# Shaping a minibinder for a cyanobacterial 2TM effector protein

The target is a SMODS and SLOG-associating 2TM effector domain-containing protein from Cyanobacteriota, or possibly one domain of it: MNDNSTVSETQLNTLRSQIASSLEKAQAQKNALKRKNARYITTNIILSALAALLAGMAGTIGNAQNWKVTCLFAAVCSAGVTVTTKLQTAEQLTEASECVGQLKALKVETVTPTYDLGQVSGKYQQILSEFSAIDI

The starting design is a 75-residue minibinder: SPSPEAAAEAEFQISILTGVIRHLTLGIKGYKKEIEANKDDDSEEAKDYIEFNKGRIARKKAERKKARERIAALQ

This is the structural model for those sequences.
Amino acid sequence: MNDNSTVSETQLNTLRSQIASSLEKAQAQKNALKRKNARYITTNIILSALAALLAGMAGTIGNAQNWKVTCLFAAVCSAGVTVTTKLQTAEQLTEASECVGQLKALKVETVTPTYDLGQVSGKYQQILSEFSAIDI
Amino acid sequence: SPSPEAAAEAEFQISILTGVIRHLTLGIKGYKKEIEANKDDDSEEAKDYIEFNKGRIARKKAERKKARERIAALQ
């Protein structure tokens, strides 16, 4: 019983170390995606303001019609690019958040009195398989 | 010959590392799909995204190599 208990404790410590390492990586990726998403929102606001100023200047200066069309096209392209990039980043952030949540729950499970090493190990393997796009 | 405890720990570590290798392989496959999906997009954003994914593939291949070497050392 002591040898069996020692082996289980060693395996649990190995699994805890892997879960902690994966959680650290997933949390870092989640935080990076949060910053990237915030940067895209800020950049879109700045570019939209600049596009509006340029369109206003073209209107007041009385320049060629192609300048006004160019400003409108740039604003539309900027808004379209921002929307596409924001949606892709939001999907990645959602997936990273789910991965972090599952890893945190699994970490808590390893310290509960009713843990099952086989079940926790299986859940970790499922997380590895399910979240292939997340750095863990 | 290693002790029963050391052999059991090695087998458990190999099981985990095998899962890590599978995870890395699936990730690399996904990054290659992202590169293929953007190969005909001439925008600077698409070009930057392709290079970003190539870097991810290179890093994940290096991690996978290290995991395979660790498994070999445990056997």

The site spans target helices and a C-terminal loop. On the binder's first helix, Phe12 lies against target Gln11, Thr14, Leu15 and Ser121, while His23 meets the loop. The second helix faces target Asp135.

All structures and binding outcomes here come from computation, not measurement. Each step mutates the binder and is compared with the reference, the best design so far.

## Around the target's last helix and loop

Problem: Gly19 grazes target Gln125 and Leu128. His23 hydrogen-bonds to the target backbone at Leu128 and Ile134 and rests against Leu128, Ser132 and Ile136. What happens with tyrosine in place of Gly19 and valine in place of His23?

Solution: Predicted affinity is lower, and the binder cannot be placed reliably. Valine's side chain cannot hydrogen-bond and tyrosine may crowd the interface, so either could be responsible.

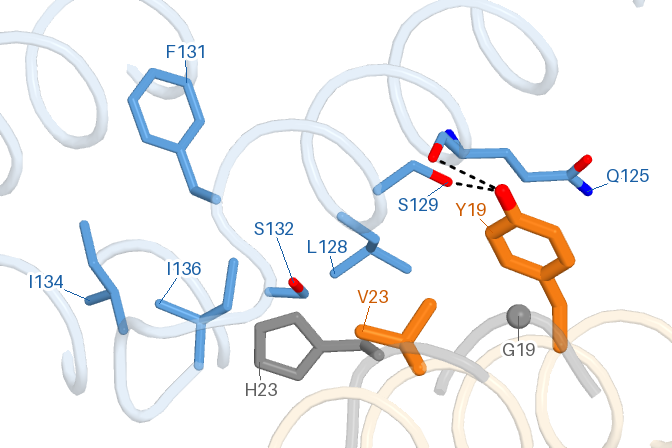
Valine in place of His23 and tyrosine in place of Gly19 near target Gln125, Leu128 and Ile134, with old side chains gray, new ones orange and target residues blue. These views use one predicted model apiece and draw its polar contacts as dashes; the description keeps to bonds found in a majority of the models.

Problem: Glu45, on the second helix, has no steady partner on the target. What does aspartate in place of Glu45 do?

Solution: The variant is a better predicted binder and becomes the reference. The shorter acid has no steady partner either, so contacts do not explain the gain.

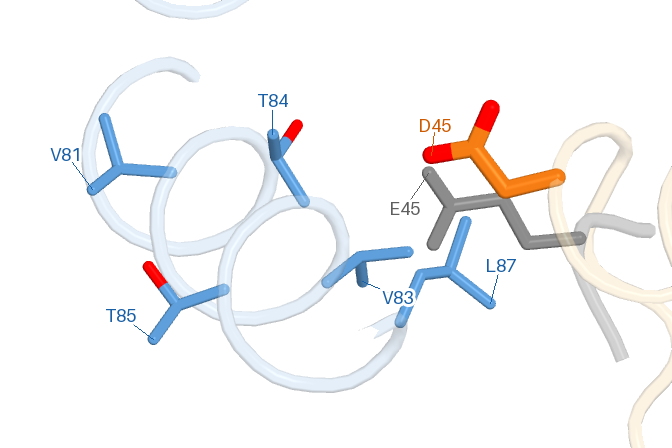
Aspartate in place of Glu45, with target Val83, Thr84 and Thr85.

Problem: Glu63 lightly touches target Lys25. How does leucine in place of Glu63 fare?

Solution: Predicted affinity is far lower, with no dependable model of the complex. An acid probably complements the nearby lysine in a way that leucine cannot.

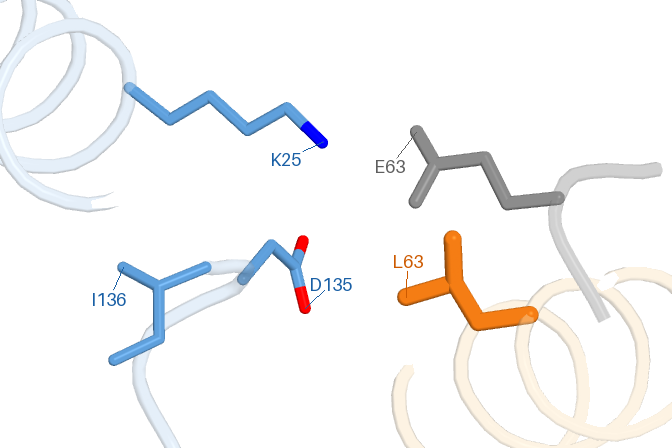
Leucine in place of Glu63, with target Lys25 and Asp135.

Problem: Val20 brushes target Gln18 and Leu128. What follows from glutamate in place of Val20?

Solution: This is a much poorer predicted binder, and its position is uncertain. Burying a charge beside the target's leucine is likely to be costly.

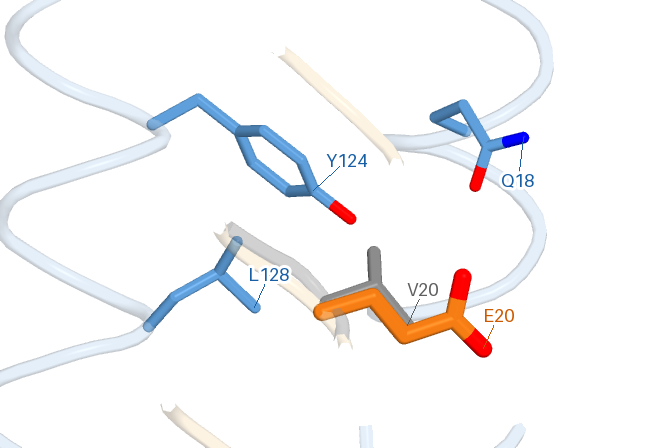
Glutamate in place of Val20, with target Gln18, Tyr124 and Leu128.

Problem: Phe52 makes no lasting contact, while Lys60 forms a salt bridge with target Asp135. What about tyrosine in place of Phe52 and serine in place of Lys60?

Solution: Predicted affinity is higher, and both mutations are kept. Tyr52 skims target Gln29 and Gln92, Ser60 gives up the bridge, and binder Asp41 gains one with target Lys86. The old bridge appears dispensable, though neither mutation can be credited alone.

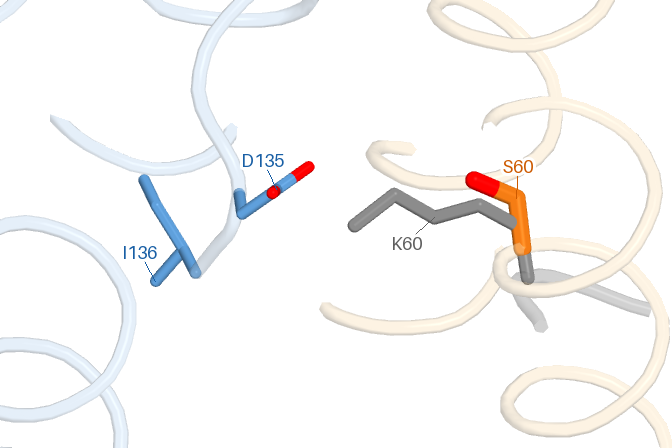
Serine in place of Lys60, with target Asp135 and Ile136.

Problem: Ser15 makes a backbone hydrogen bond to target Gln125. Does glutamine in place of Ser15 matter?

Solution: It gives a better predicted binder, the new reference. The backbone bond persists, while binder Asp41 and Asp45 lose contacts with target Lys86 and Val83, respectively. None of this accounts for the improvement.

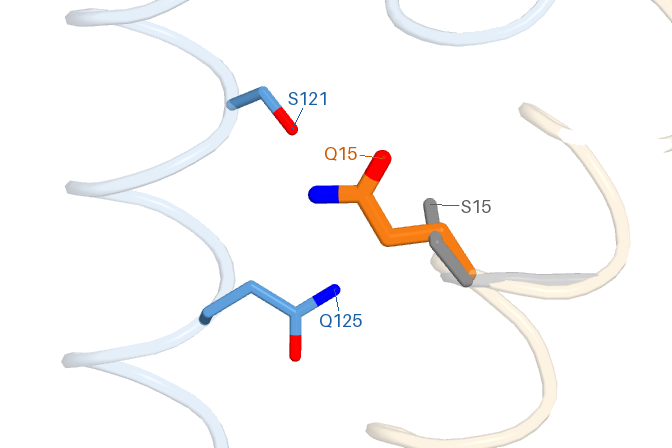
Glutamine in place of Ser15, with target Ser121 and Gln125.

Problem: His23 bonds to the target backbone, and Arg56 engages target Asp135 and the backbone of Ala133. What comes of isoleucine in place of His23 with glutamine in place of Arg56?

Solution: Predicted affinity is much lower, and no trustworthy arrangement emerges. The pair plausibly removes polar links to the loop from both binder helices.

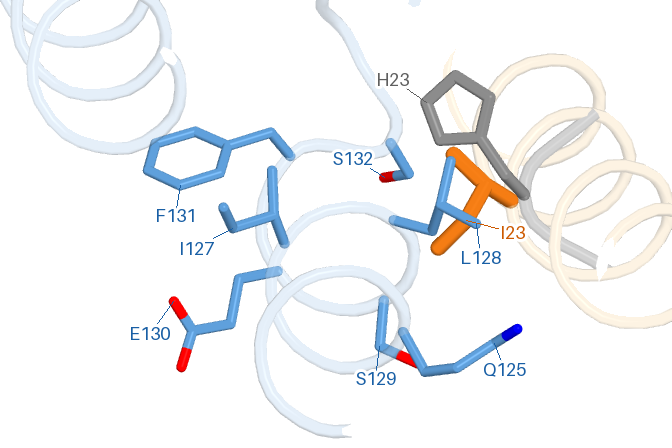
Isoleucine in place of His23, overlaid on the earlier pose, with target Leu128 and Ser132.

Problem: Arg22 has no regular contact with the target. What is the effect of tryptophan in place of Arg22?

Solution: The result is a poorer predicted binder. Trp22 only grazes target Ser129, so its large ring probably stays exposed and offers little packing.

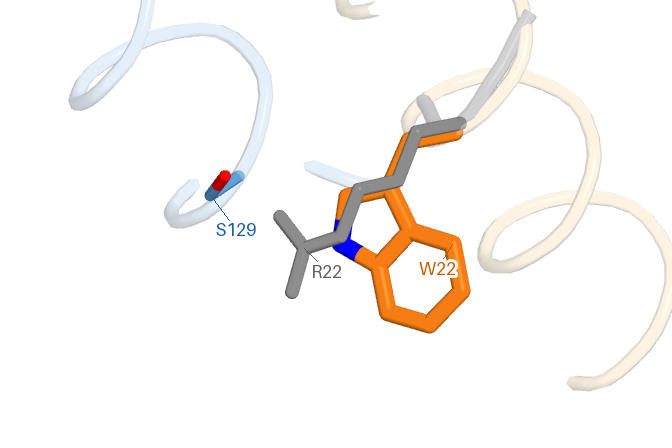
Tryptophan in place of Arg22, with target Ser129.

Problem: His23 still bonds to the backbone of target Leu128 and Ile134. What does isoleucine in place of His23 do alone?

Solution: Predicted affinity is far lower, without a reliable binding position. This mutation suffices for a large loss, suggesting that hydrophobic bulk cannot replace histidine's flat, hydrogen-bonding ring.

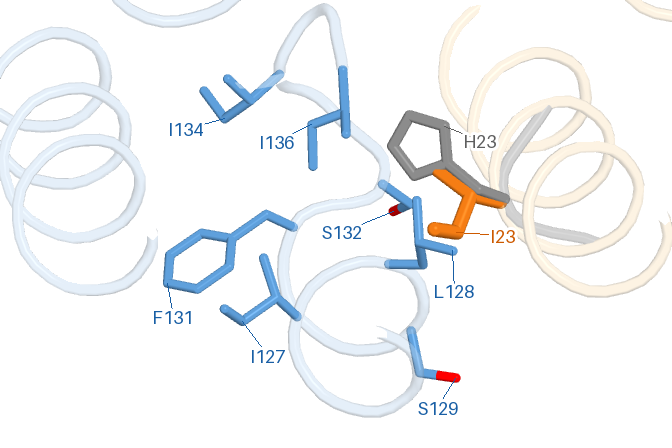
Isoleucine in place of His23, overlaid on the earlier pose, with target Leu128, Ile134 and Ile136.

Problem: Tyr31 just reaches target Ser132 and Ala133. How does arginine in place of Tyr31 compare?

Solution: It makes a much poorer predicted binder. Arg31 bonds to the backbone of target Ala133 and pairs with Asp135, and binder His23 gains a bond to the backbone of target Ile136. However, binder Arg56 loses its bond to target Ala133, so the two arginines may compete for one site.

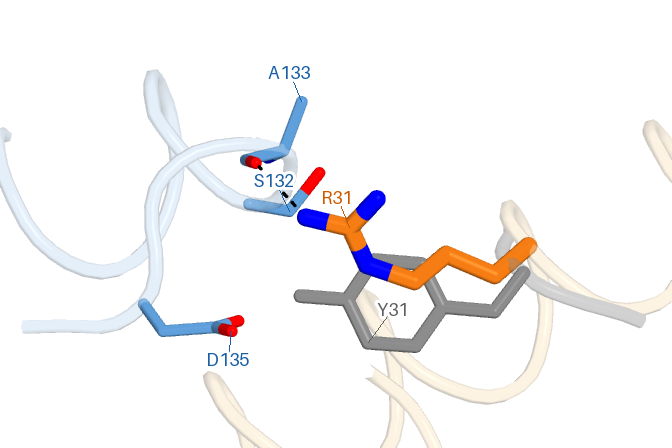
Arginine in place of Tyr31, with target Ser132, Ala133 and Asp135.

## Toward the target's N-terminus

Problem: Glu5 lies against target Val7, near the like charge of Asp3, and Tyr31 skims the target's loop. What happens with aspartate in place of Glu5 and isoleucine in place of Tyr31?

Solution: Predicted affinity is higher, and both join the reference. Asp5 still meets target Val7, while Ile31 has no steady partner. Binder Glu34 now touches target Gln88, and binder Asn38 hydrogen-bonds to target Thr85 and Gln88. Less repulsion or better helix seating could contribute.

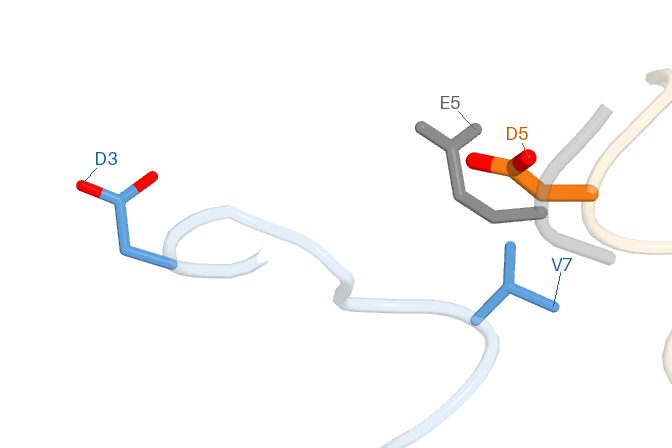
Aspartate in place of Glu5, with target Asp3 and Val7.

Problem: Glu9 rests on target Thr10 and hydrogen-bonds to Thr14. What about lysine in place of Glu9?

Solution: This variant is a far poorer predicted binder, with no clear placement. Lysine reverses the charge and cannot accept a hydrogen bond, either of which may matter.

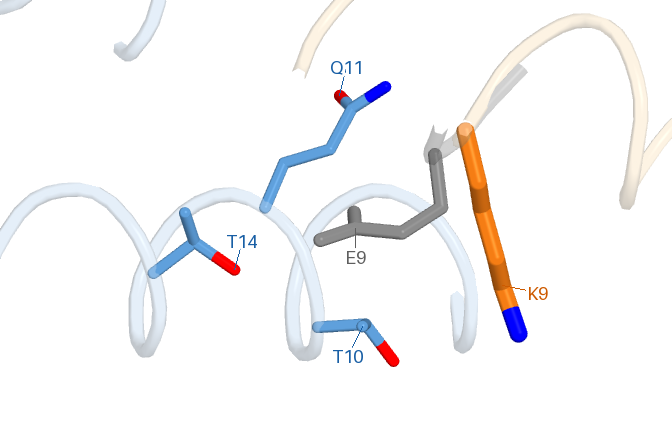
Lysine in place of Glu9, overlaid on the earlier pose, with target Thr10 and Thr14.

Problem: Glu9 meets those same threonines, and Ala46 brushes target Thr85. What results from isoleucine in place of both Glu9 and Ala46?

Solution: Predicted affinity is about the same, so the reference stands. Ile9 lies against target Val7 and Thr10, and Ile46 against target Lys86 and Leu87. New packing may offset lost hydrogen bonds, including that between binder Asn38 and target Thr85.

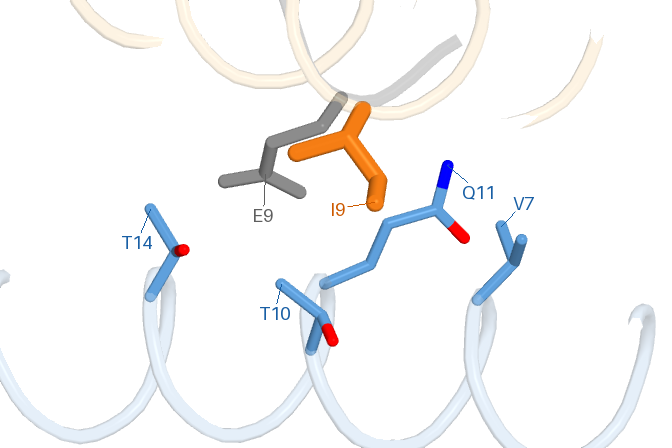
Isoleucine in place of Glu9, with target Val7, Thr10 and Thr14.

## Target Gln88 and the loop

Problem: Glu34 touches target Gln88 and hydrogen-bonds to Gln92, while Arg56 holds target Ala133 and Asp135. How do arginine in place of Glu34 and methionine in place of Arg56 fare?

Solution: Predicted affinity is much lower, and the binder sits differently. Arg34 bonds to target Thr60 and the backbone of Gly56, while binder Met56 meets target Ala55. Losing both sets of polar contacts may release the original pose.

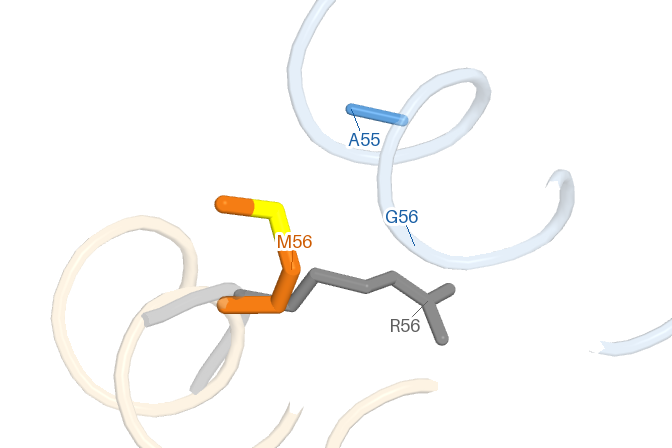
Methionine in place of Arg56, with the old binder overlaid on the new pose near target Ala55 and Gly56.

Problem: Ala37 grazes target Thr84 and Gln88, and Arg56 retains its loop contacts. What follows from glutamate in place of Ala37 and lysine in place of Arg56?

Solution: The pair gives a much poorer predicted binder and an uncertain complex. Lysine keeps the charge but lacks arginine's hydrogen-bonding geometry, and glutamate may crowd its neighbours. Either could explain the loss.

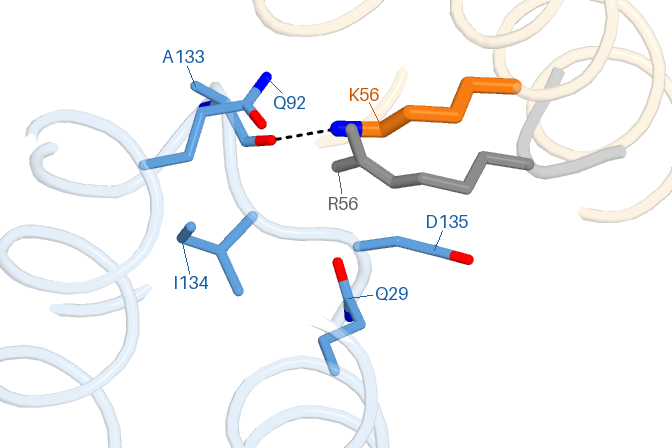
Lysine in place of Arg56, with target Ala133 and Asp135.

## Along the binder's first helix

Problem: Asp5 sits against target Val7. What does leucine in place of Asp5 do?

Solution: Predicted affinity is essentially unchanged, and aspartate stays. Leu5 touches target Asp3 and Val7, and this peripheral position seems to accept either chemistry.

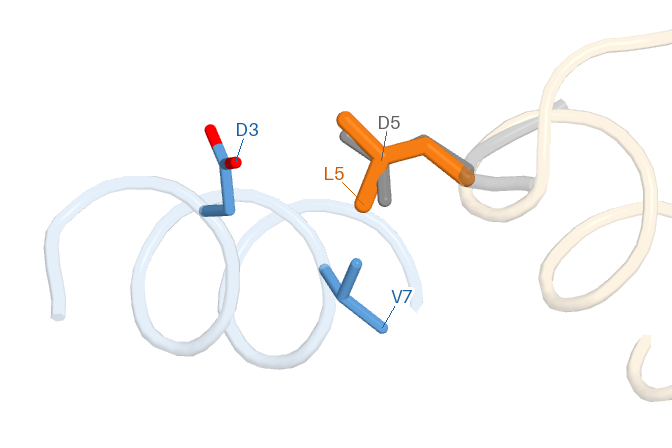
Leucine in place of Asp5, with target Asp3 and Val7.

Problem: Leu26 lightly contacts target Ser132. How does glutamate in place of Leu26 compare?

Solution: It is a comparable predicted binder and is not kept. Glu26 makes the same light contact, and binder Tyr49 gains packing with target Tyr40. Position 26 is probably exposed enough to tolerate a charge.

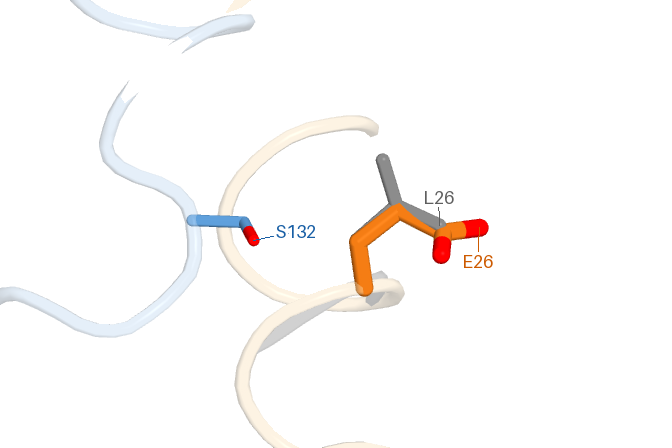
Glutamate in place of Leu26, with target Ser132.

Problem: Glu9 contacts target Thr10 and Thr14, and Gly19 skims target Gln125 and Leu128. What happens with glutamine in place of both Glu9 and Gly19?

Solution: Predicted affinity is far lower, and no reliable pose appears. Crowding at position 19 would fit the earlier tyrosine variant too, but neither step isolates that position.

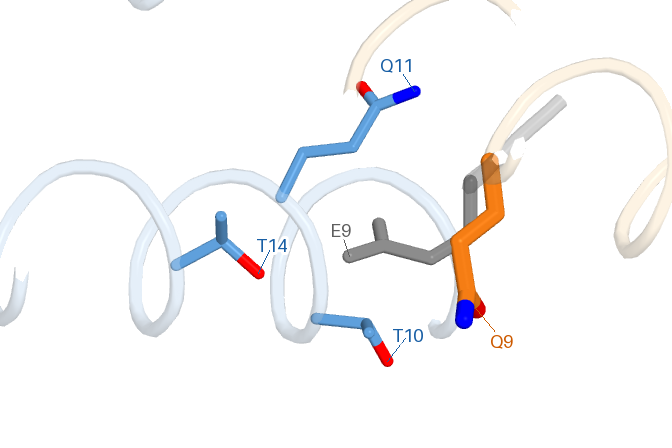
Glutamine in place of Glu9, overlaid on the earlier pose, with target Thr10 and Thr14.

## What the interface asks of a binder

The best design overall, a far better predicted binder than the start, carries Asp5, Gln15, Ile31, Asp45, Tyr52 and Ser60: SPSPDAAAEAEFQIQILTGVIRHLTLGIKGIKKEIEANKDDDSEDAKDYIEYNKGRIARSKAERKKARERIAALQ

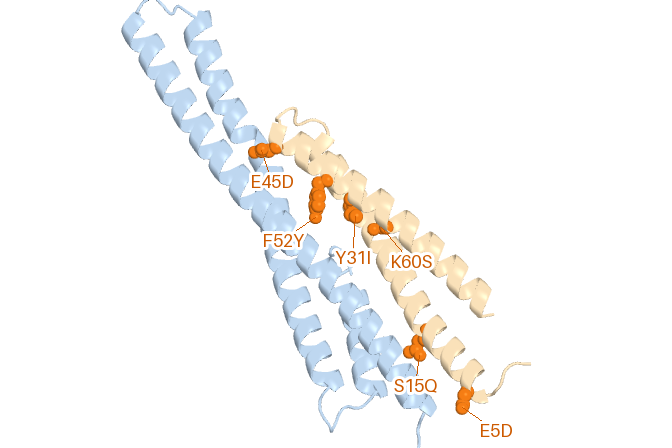
The final complex, with the target pale blue, the binder pale orange and side chains that differ from the start as orange spheres.

On the binder's first helix, the predictions favor histidine at 23 for bonding to the target backbone, and a nonpolar residue at 20 against target Leu128. Binder Phe12 and Ile16 extend the packing, while Glu34 and Asn38 supply polar contacts around target Gln88.

On the second helix, they favor an acid at 63, which pairs with target Lys25, and aspartate at 45, which in the final model lies against target Tyr40 and Thr43. Binder Asp48 forms salt bridges with target Lys36 and Arg39, and binder Tyr52 rests on target Leu33 and Lys36. Arginine at 56 and glycine at 19 look worth keeping, though both are changed only alongside other mutations.

Binder positions 5 and 26 allow some freedom. The predictions argue against an aliphatic replacement at 23 or 63, an acid at 20, lysine at 9, tryptophan at 22, and a second arginine reaching for the target's loop from 31.